The target was the ribonuclease P protein component from Chloroflexota.

Target sequence: MRGEHYLSKSTQFSLVHDEGRSWTTKEIVLKALPNGLGSSRFGFVVSRRVGKAVVRNLVKRRLREITRQTPVQPGWDIIFIARIPAAKVKYNNLDKSVRKLLARAGLIVGENEGNRPDID

Starting nanobody, numbered sequentially along the chain: AVQLQASGGGFVQPGGSLRLSCAASGFTDGYSLYNWFRQAPGKEREFVSEIQSDEPSTYYADSVKGRFTISRDNSKNTVYLQMNSLRAEDTATYYCAKDVAYGPGTGIKFYWGQGTQVTVSS

Predicted structure:
Amino acid sequence: MRGEHYLSKSTQFSLVHDEGRSWTTKEIVLKALPNGLGSSRFGFVVSRRVGKAVVRNLVKRRLREITRQTPVQPGWDIIFIARIPAAKVKYNNLDKSVRKLLARAGLIVGENEGNRPDID
Amino acid sequence: AVQLQASGGGFVQPGGSLRLSCAASGFTDGYSLYNWFRQAPGKEREFVSEIQSDEPSTYYADSVKGRFTISRDNSKNTVYLQMNSLRAEDTATYYCAKDVAYGPGTGIKFYWGQGTQVTVSS
């Protein structure tokens, strides 16, 4: 559905960075914090260490598309931070990495797959 | 003011070891992603290693994997790079770096420390 679900203010990012939990793959760091709202909000950090503007914009677009297509639980502020390999892998590898992080964090809307308390 | 101070460089024979330190101060963000980069004369800056300390995770360039170890002392806000089995190809100026990631989008400030020279020669 439409609905803007992006973090847009520095204070929103700072709160997630300071108080959220982290999960990490080779390509991406995920930070997440409960927000007490009826929806989840997404932020994307792709800094200059990742590459030039064209590369950074491509990585950011890919992360946005992957999150748009992934059924994420409501009520979370979520930041994806690109690591260096994020700029070097193909879309499908980045997608797999993002979905793995969301699953490890318990943030995928499961069709009642049950909980996974012993994951990682 | 924020500061990153890299130190520990020097001259060493091939096969030798060095330990670099990067002291971070003045950062107030909760972002815990620290990097080492290096630059040899006439070459582009090259990624070496990265550490995320909230959920401890390290990552290494293929050229240094198995020889270099990145670590962090949480009590001192210091990141280390232990370099073993050094080769002539490791000769470079080494820099530590940190993102300050507390806003939307790209263009968030990326801080470099001053470099420290590592020279590996017979």

All structures and binding outcomes here are predictions from modeled interfaces, not measurements.

## L33I and T106L

Binding was evaluated for L33I with T106L, which together were predicted to help. In CDR1, L33 had only grazed target R49 and I81, whereas the β-branched I33 packed against R49. In CDR3, T106 had no steady partner, and L106 just reached target V46 and K60. Some contacts disappeared, including a hydrogen bond from the binder's G30 backbone to target K31. Neither mutation could be credited alone, and both were carried forward in the new parent.

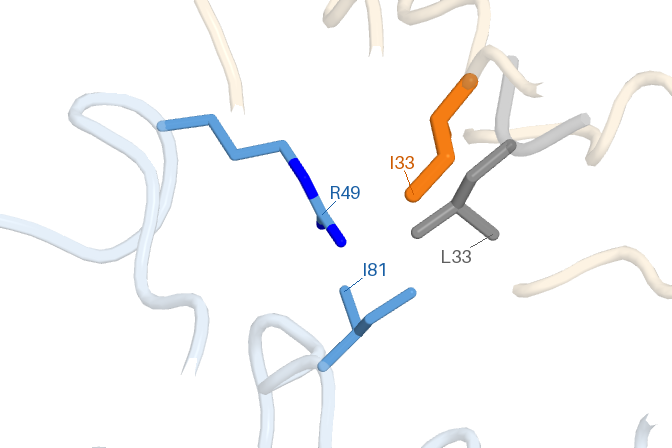
L33I beside target R49 and I81, with the old side chain in gray, the new one in orange and target residues in blue. Throughout, dashed lines are the polar contacts of just the one model drawn; the text counts only contacts that most of the models share.

## G30K

The G30K mutant was predicted to bind worse than the parent. G30, in CDR1, had lightly touched target D18. Lysine might have paired with that aspartate, but the mutant could not be placed reliably on the target. The loop may have needed glycine's backbone freedom, or added positive charge may have suited this basic target poorly.

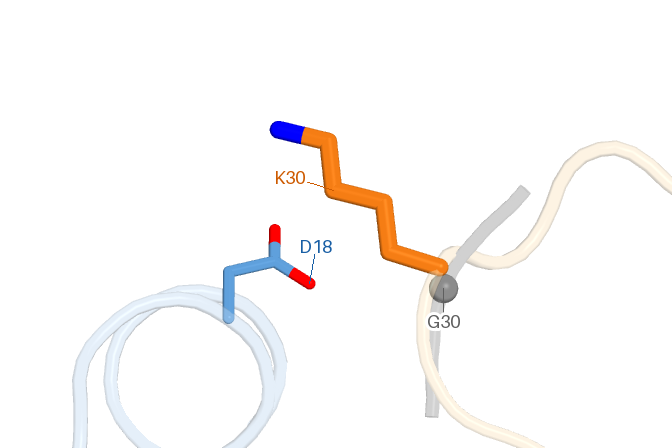
G30K near target D18, with the mutant laid onto the parent's pose.

## T58Y and G107I

Following T58Y and G107I, predicted binding was far weaker. T58, in CDR2, had hydrogen-bonded to target R83 through its backbone, while G107, in CDR3, had no lasting contact. The mutant gave no dependable binding geometry. Since no side-chain contact had been at stake, the added bulk may have disturbed the shape of either loop. Neither mutation was kept.

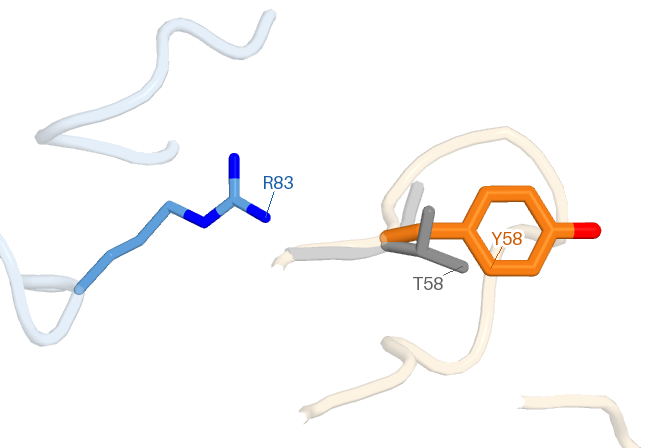
T58Y near target R83, with the mutant laid onto the parent's pose.

## D99E

A single mutation, D99E, was made, and the outcome was a steep decline in predicted binding. D99, in CDR3, had hydrogen-bonded to target S47 and had both packed and formed a salt bridge with target R49. Glutamate kept the charge but extended it by a methylene group, and the mutant's pose was uncertain. In this parent, the longer side chain apparently did not fit, and aspartate stayed.

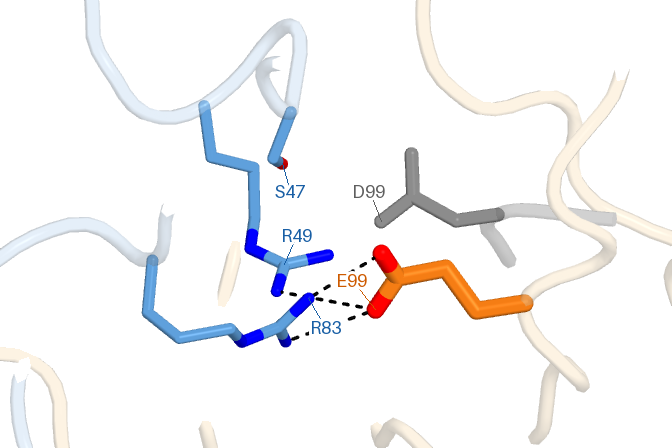
D99E with target S47, R49 and R83.

## Y31F

The modeled interaction between the target and the Y31F mutant was essentially unaffected. Both rings, projecting from CDR1, rested against target H17, K31 and I81, which suggested that the tyrosine hydroxyl contributed little. Binder D54 gained a hydrogen bond to target S22 without evident benefit. The parent was retained.

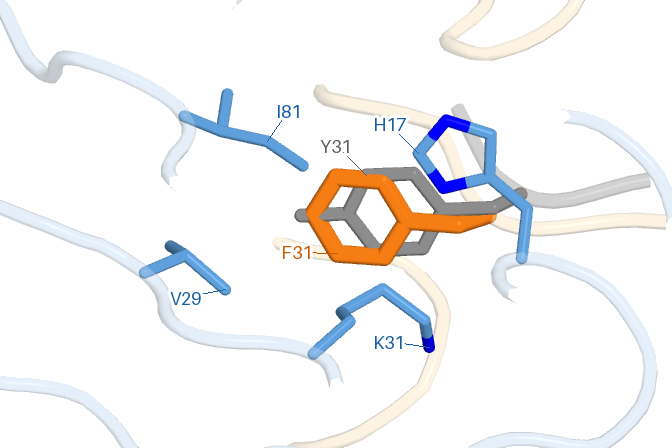
Y31F among target H17, V29, K31 and I81.

## Y59E, G103M and L106H

Evaluated together, Y59E, G103M and L106H greatly hurt predicted binding. In CDR2, Y59 had lain against target P85, a common pairing of aromatic and proline rings. In CDR3, G103 had brushed target S10 and F13, and L106 had brushed target V46 and K60. No trustworthy pose emerged, and the mutant was discarded. Loss of the ring, crowding at 103 or polarity at 106 could each have contributed.

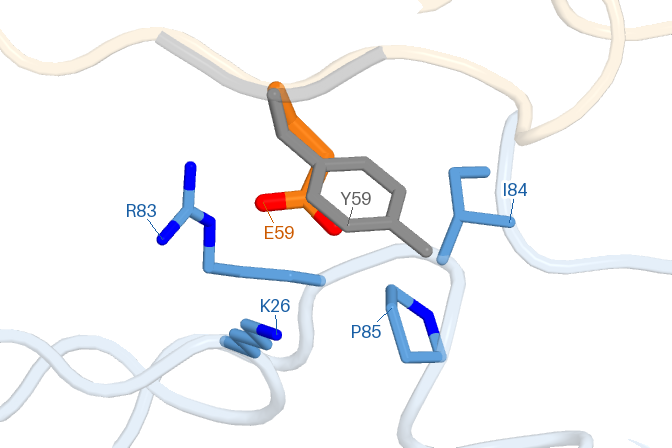
Y59E near target K26, R83, I84 and P85, with the mutant laid onto the parent's pose.

## Q52L

As for the Q52L mutant, it was predicted to bind about as well as the parent. Q52, in CDR2, had made only glancing contact with target T24, V29 and R83. Leucine packed against T24 and V29, whose methyl groups are natural partners for an aliphatic side chain. The closer fit brought no clear gain, and the parent stood.

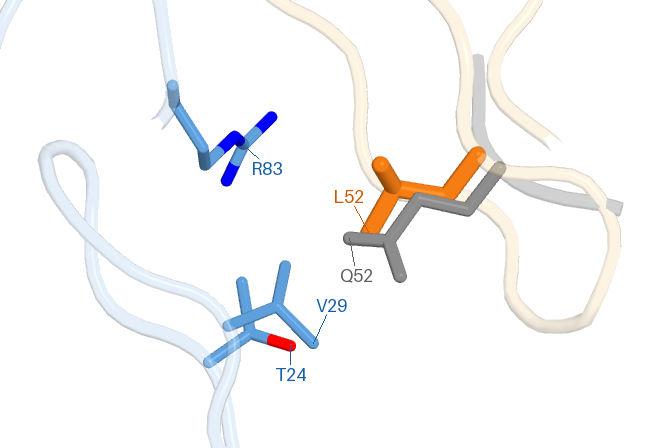
Q52L with target T24, V29 and R83.

## T58K, I108N and F110Q

After T58K, I108N and F110Q, the nanobody was expected to bind far more weakly. In CDR3, I108 had packed against target V45 and S47, and F110 against target R48 and R49. Both became polar amides, while a positive charge arrived at binder position 58, whose backbone had bonded to target R83. Lost nonpolar packing and charge repulsion were both plausible causes, but the mutant had no reliable pose. It was dropped.

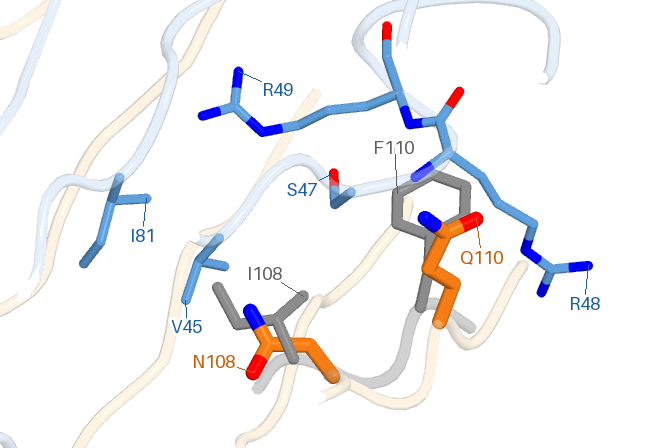
I108N and F110Q near target V45, S47, R48, R49 and I81, with the mutant laid onto the parent's pose.

## D29Q

The mutation D29Q was introduced, and predicted binding declined. D29, in CDR1, had no steady contact with the target, and the mutant's placement was uncertain, so contacts did not explain the result. The aspartate may have supplied longer-range attraction to a target rich in lysine and arginine. The parent kept D29.

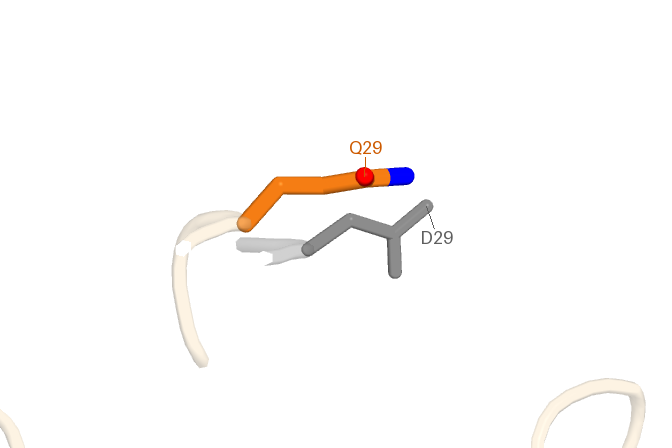
D29Q, with no target residue close enough to be drawn.

## E55V and P104A

The computed interaction suffered badly with E55V and P104A. E55, in CDR2, had only skimmed target S22, while P104, in CDR3, had packed against target S10. The mutant gave no convincing complex and was set aside. It had lost both a negative charge and a ring that restrains the backbone, and either loss could have mattered.

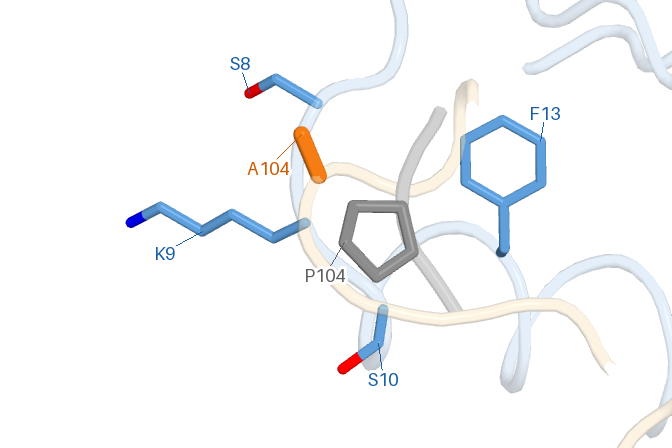
P104A beside target S8, K9, S10 and F13.

## Y31T, I33Y and E50W

Binding was evaluated for Y31T, I33Y and E50W, which together were predicted to hurt it severely. Binder Y31 had covered target H17, K31 and I81, binder I33 had met target R49, and E50 in CDR2 had formed salt bridges with target R49 and R83. The mutations removed a packed ring and a paired charge while adding large aromatics, and left the pose unresolved. No one of them could be blamed, and none was kept.

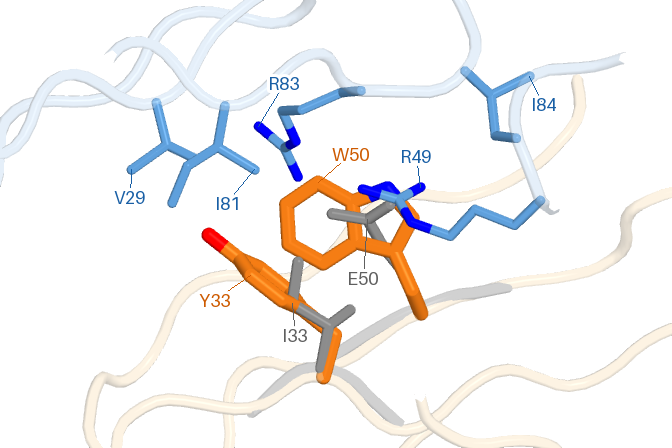
E50W and I33Y near target V29, R49, I81, R83 and I84, with the mutant laid onto the parent's pose.

## Y31F, Q52L and A101F

The mutant carrying Y31F, Q52L and A101F was predicted to bind better, and it became the parent. F31 preserved the contacts of Y31, and L52 packed against target V29. In CDR3, A101 had only grazed target H17, whereas F101 lay against target V45. Binder P104 also gained packing with target S8 and F13. Because Y31F and Q52L had each been neutral, the new ring on a nonpolar surface was the likeliest source of the gain, although A101F was never tried alone and the three may have cooperated.

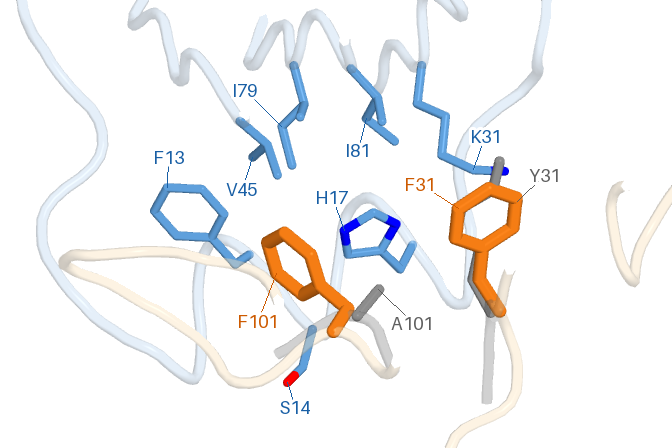
Y31F and A101F among target F13, S14, H17, K31, V45, I79 and I81.

## D99E in the F101 parent

Following D99E in this parent, the nanobody was predicted to bind more strongly. E99 gave up the aspartate's salt bridge and packing with target R49. It kept the hydrogen bond to target S47, packed against that serine and reached the backbone of target R48 with another hydrogen bond. Elsewhere, binder G30, D54 and E55 gained contacts with target D18, S22 and T24 respectively, while binder I33 and T58 lost theirs with target R49 and R83.

The same mutation had been strongly unfavorable before Y31F, Q52L and A101F, which may have reseated the loops enough to make the extra length useful. E99 was carried forward.

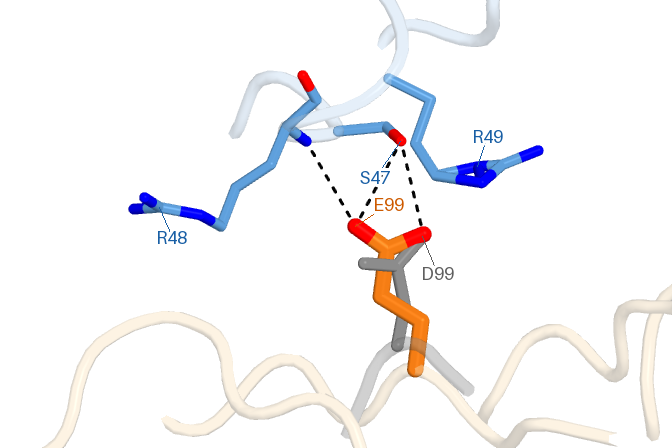
D99E with target S47, R48 and R49.

## F110M

The mutation F110M was made, and the predicted outcome was an improvement. Both phenylalanine and methionine at this CDR3 position packed against target R49, so the contacts did not account for the difference. The flexible methionine may have followed the arginine's aliphatic stem more closely than a rigid ring could. This mutant became the parent.

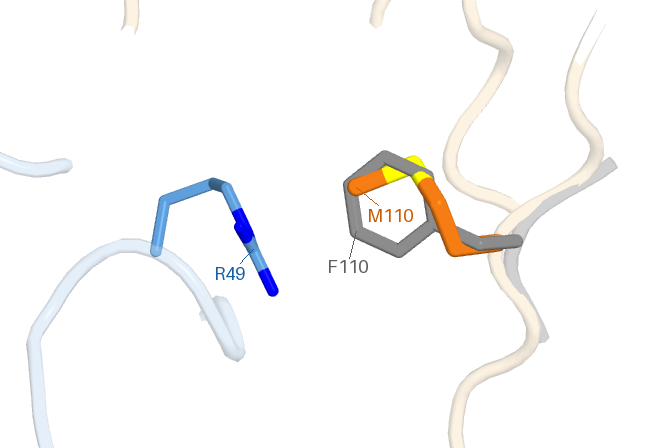
F110M against target R49.

## Y59W

The modeled interaction between the target and the Y59W mutant suffered greatly. Y59 had packed against target I84 and P85. Tryptophan kept P85 but exchanged I84 for target K26, and hydrogen bonds were lost from binder E55 to target T24 and from the binder's I108 backbone to target R48. The larger ring seemed to unsettle the interface well beyond its own site, and tyrosine was retained.

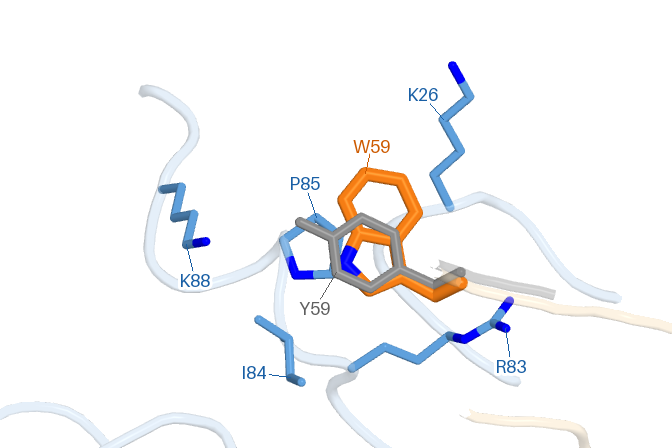
Y59W with target K26, R83, I84, P85 and K88.

## L52K, S57E and G103T

Evaluated together, L52K, S57E and G103T sharply reduced predicted binding. The nanobody adopted a different pose. L52 had packed against target T24 and V29, whereas K52 kept T24, left V29 and hydrogen-bonded to target S22. S57 had contacted target T24 and bonded to R83, whereas E57 formed a salt bridge with target R104. Binder position 103 moved its light contact from target F13 to S14, H17 and D18. The new polar pairings apparently did not make up for the original fit, and the parent was kept.

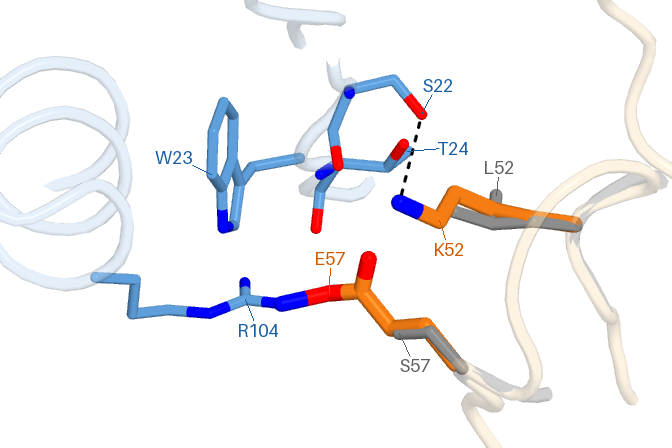
L52K and S57E near target S22, W23, T24 and R104, with the parent laid onto the new pose.

## D29Q in the M110 parent

In this parent, the D29Q mutant was predicted to bind worse and was not kept. Aspartate and glutamine both only brushed target D18. Binder P104 gained a backbone hydrogen bond to target S10, and binder K65 was no longer close to the like-charged target K26. Both shifts looked favorable, so the contacts did not explain the decline. As before, a loss of long-range attraction was a possible cause.

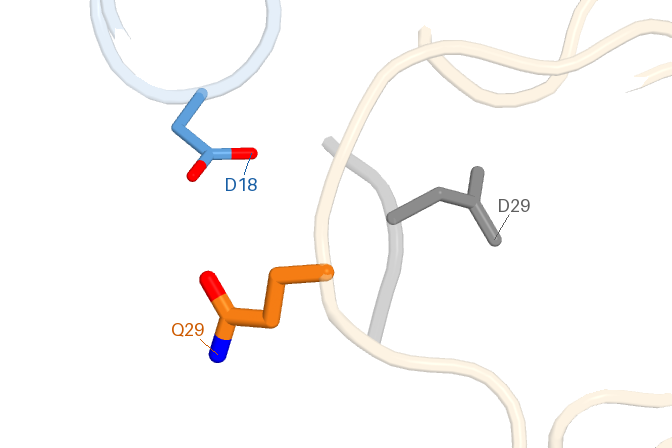
D29Q near target D18.

## The best design and what the predictions favored

The best design carried Y31F, L33I, Q52L, D99E, A101F, T106L and F110M. It was predicted to bind far better than the starting nanobody, and its interface was modeled with confidence.

Final sequence: AVQLQASGGGFVQPGGSLRLSCAASGFTDGFSIYNWFRQAPGKEREFVSEILSDEPSTYYADSVKGRFTISRDNSKNTVYLQMNSLRAEDTATYYCAKEVFYGPGLGIKMYWGQGTQVTVSS

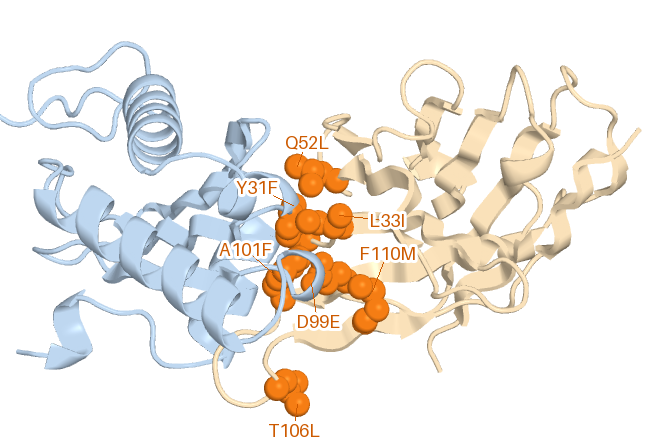
The whole final complex, with the target in pale blue, the binder in pale orange and side chains that differ from the start as orange spheres.

The predictions favored a binder that covered the target's strands with nonpolar side chains. An aromatic ring at binder position 31, with or without a hydroxyl, suited target H17, K31 and I81. Binder F101 covered target V45 and I81, binder I108 met target V45 and R48, and binder L52 met target T24 and V29, although glutamine had served equally well there in an earlier parent. Around these, methionine was preferred to phenylalanine at 110 against target R49, tyrosine was much preferred to tryptophan at 59 against target I84 and P85, and binder P104 rested on target S8, K9 and F13.

Polar contacts completed the interface. Binder E50 and D54 formed salt bridges with target R83 and K31, and binder E55 and S57 hydrogen-bonded to target T24 and R83. Position 99 presented a carboxylate to target S47, with the favored length depending on the surrounding mutations.

The predictions argued against glutamine for aspartate at 29, lysine for glycine at 30 and tryptophan at 59. They also disfavored combinations that enlarged the CDR3 glycines or put polar or charged side chains in place of packed nonpolar ones, although the individual effects of those mutations remained unresolved.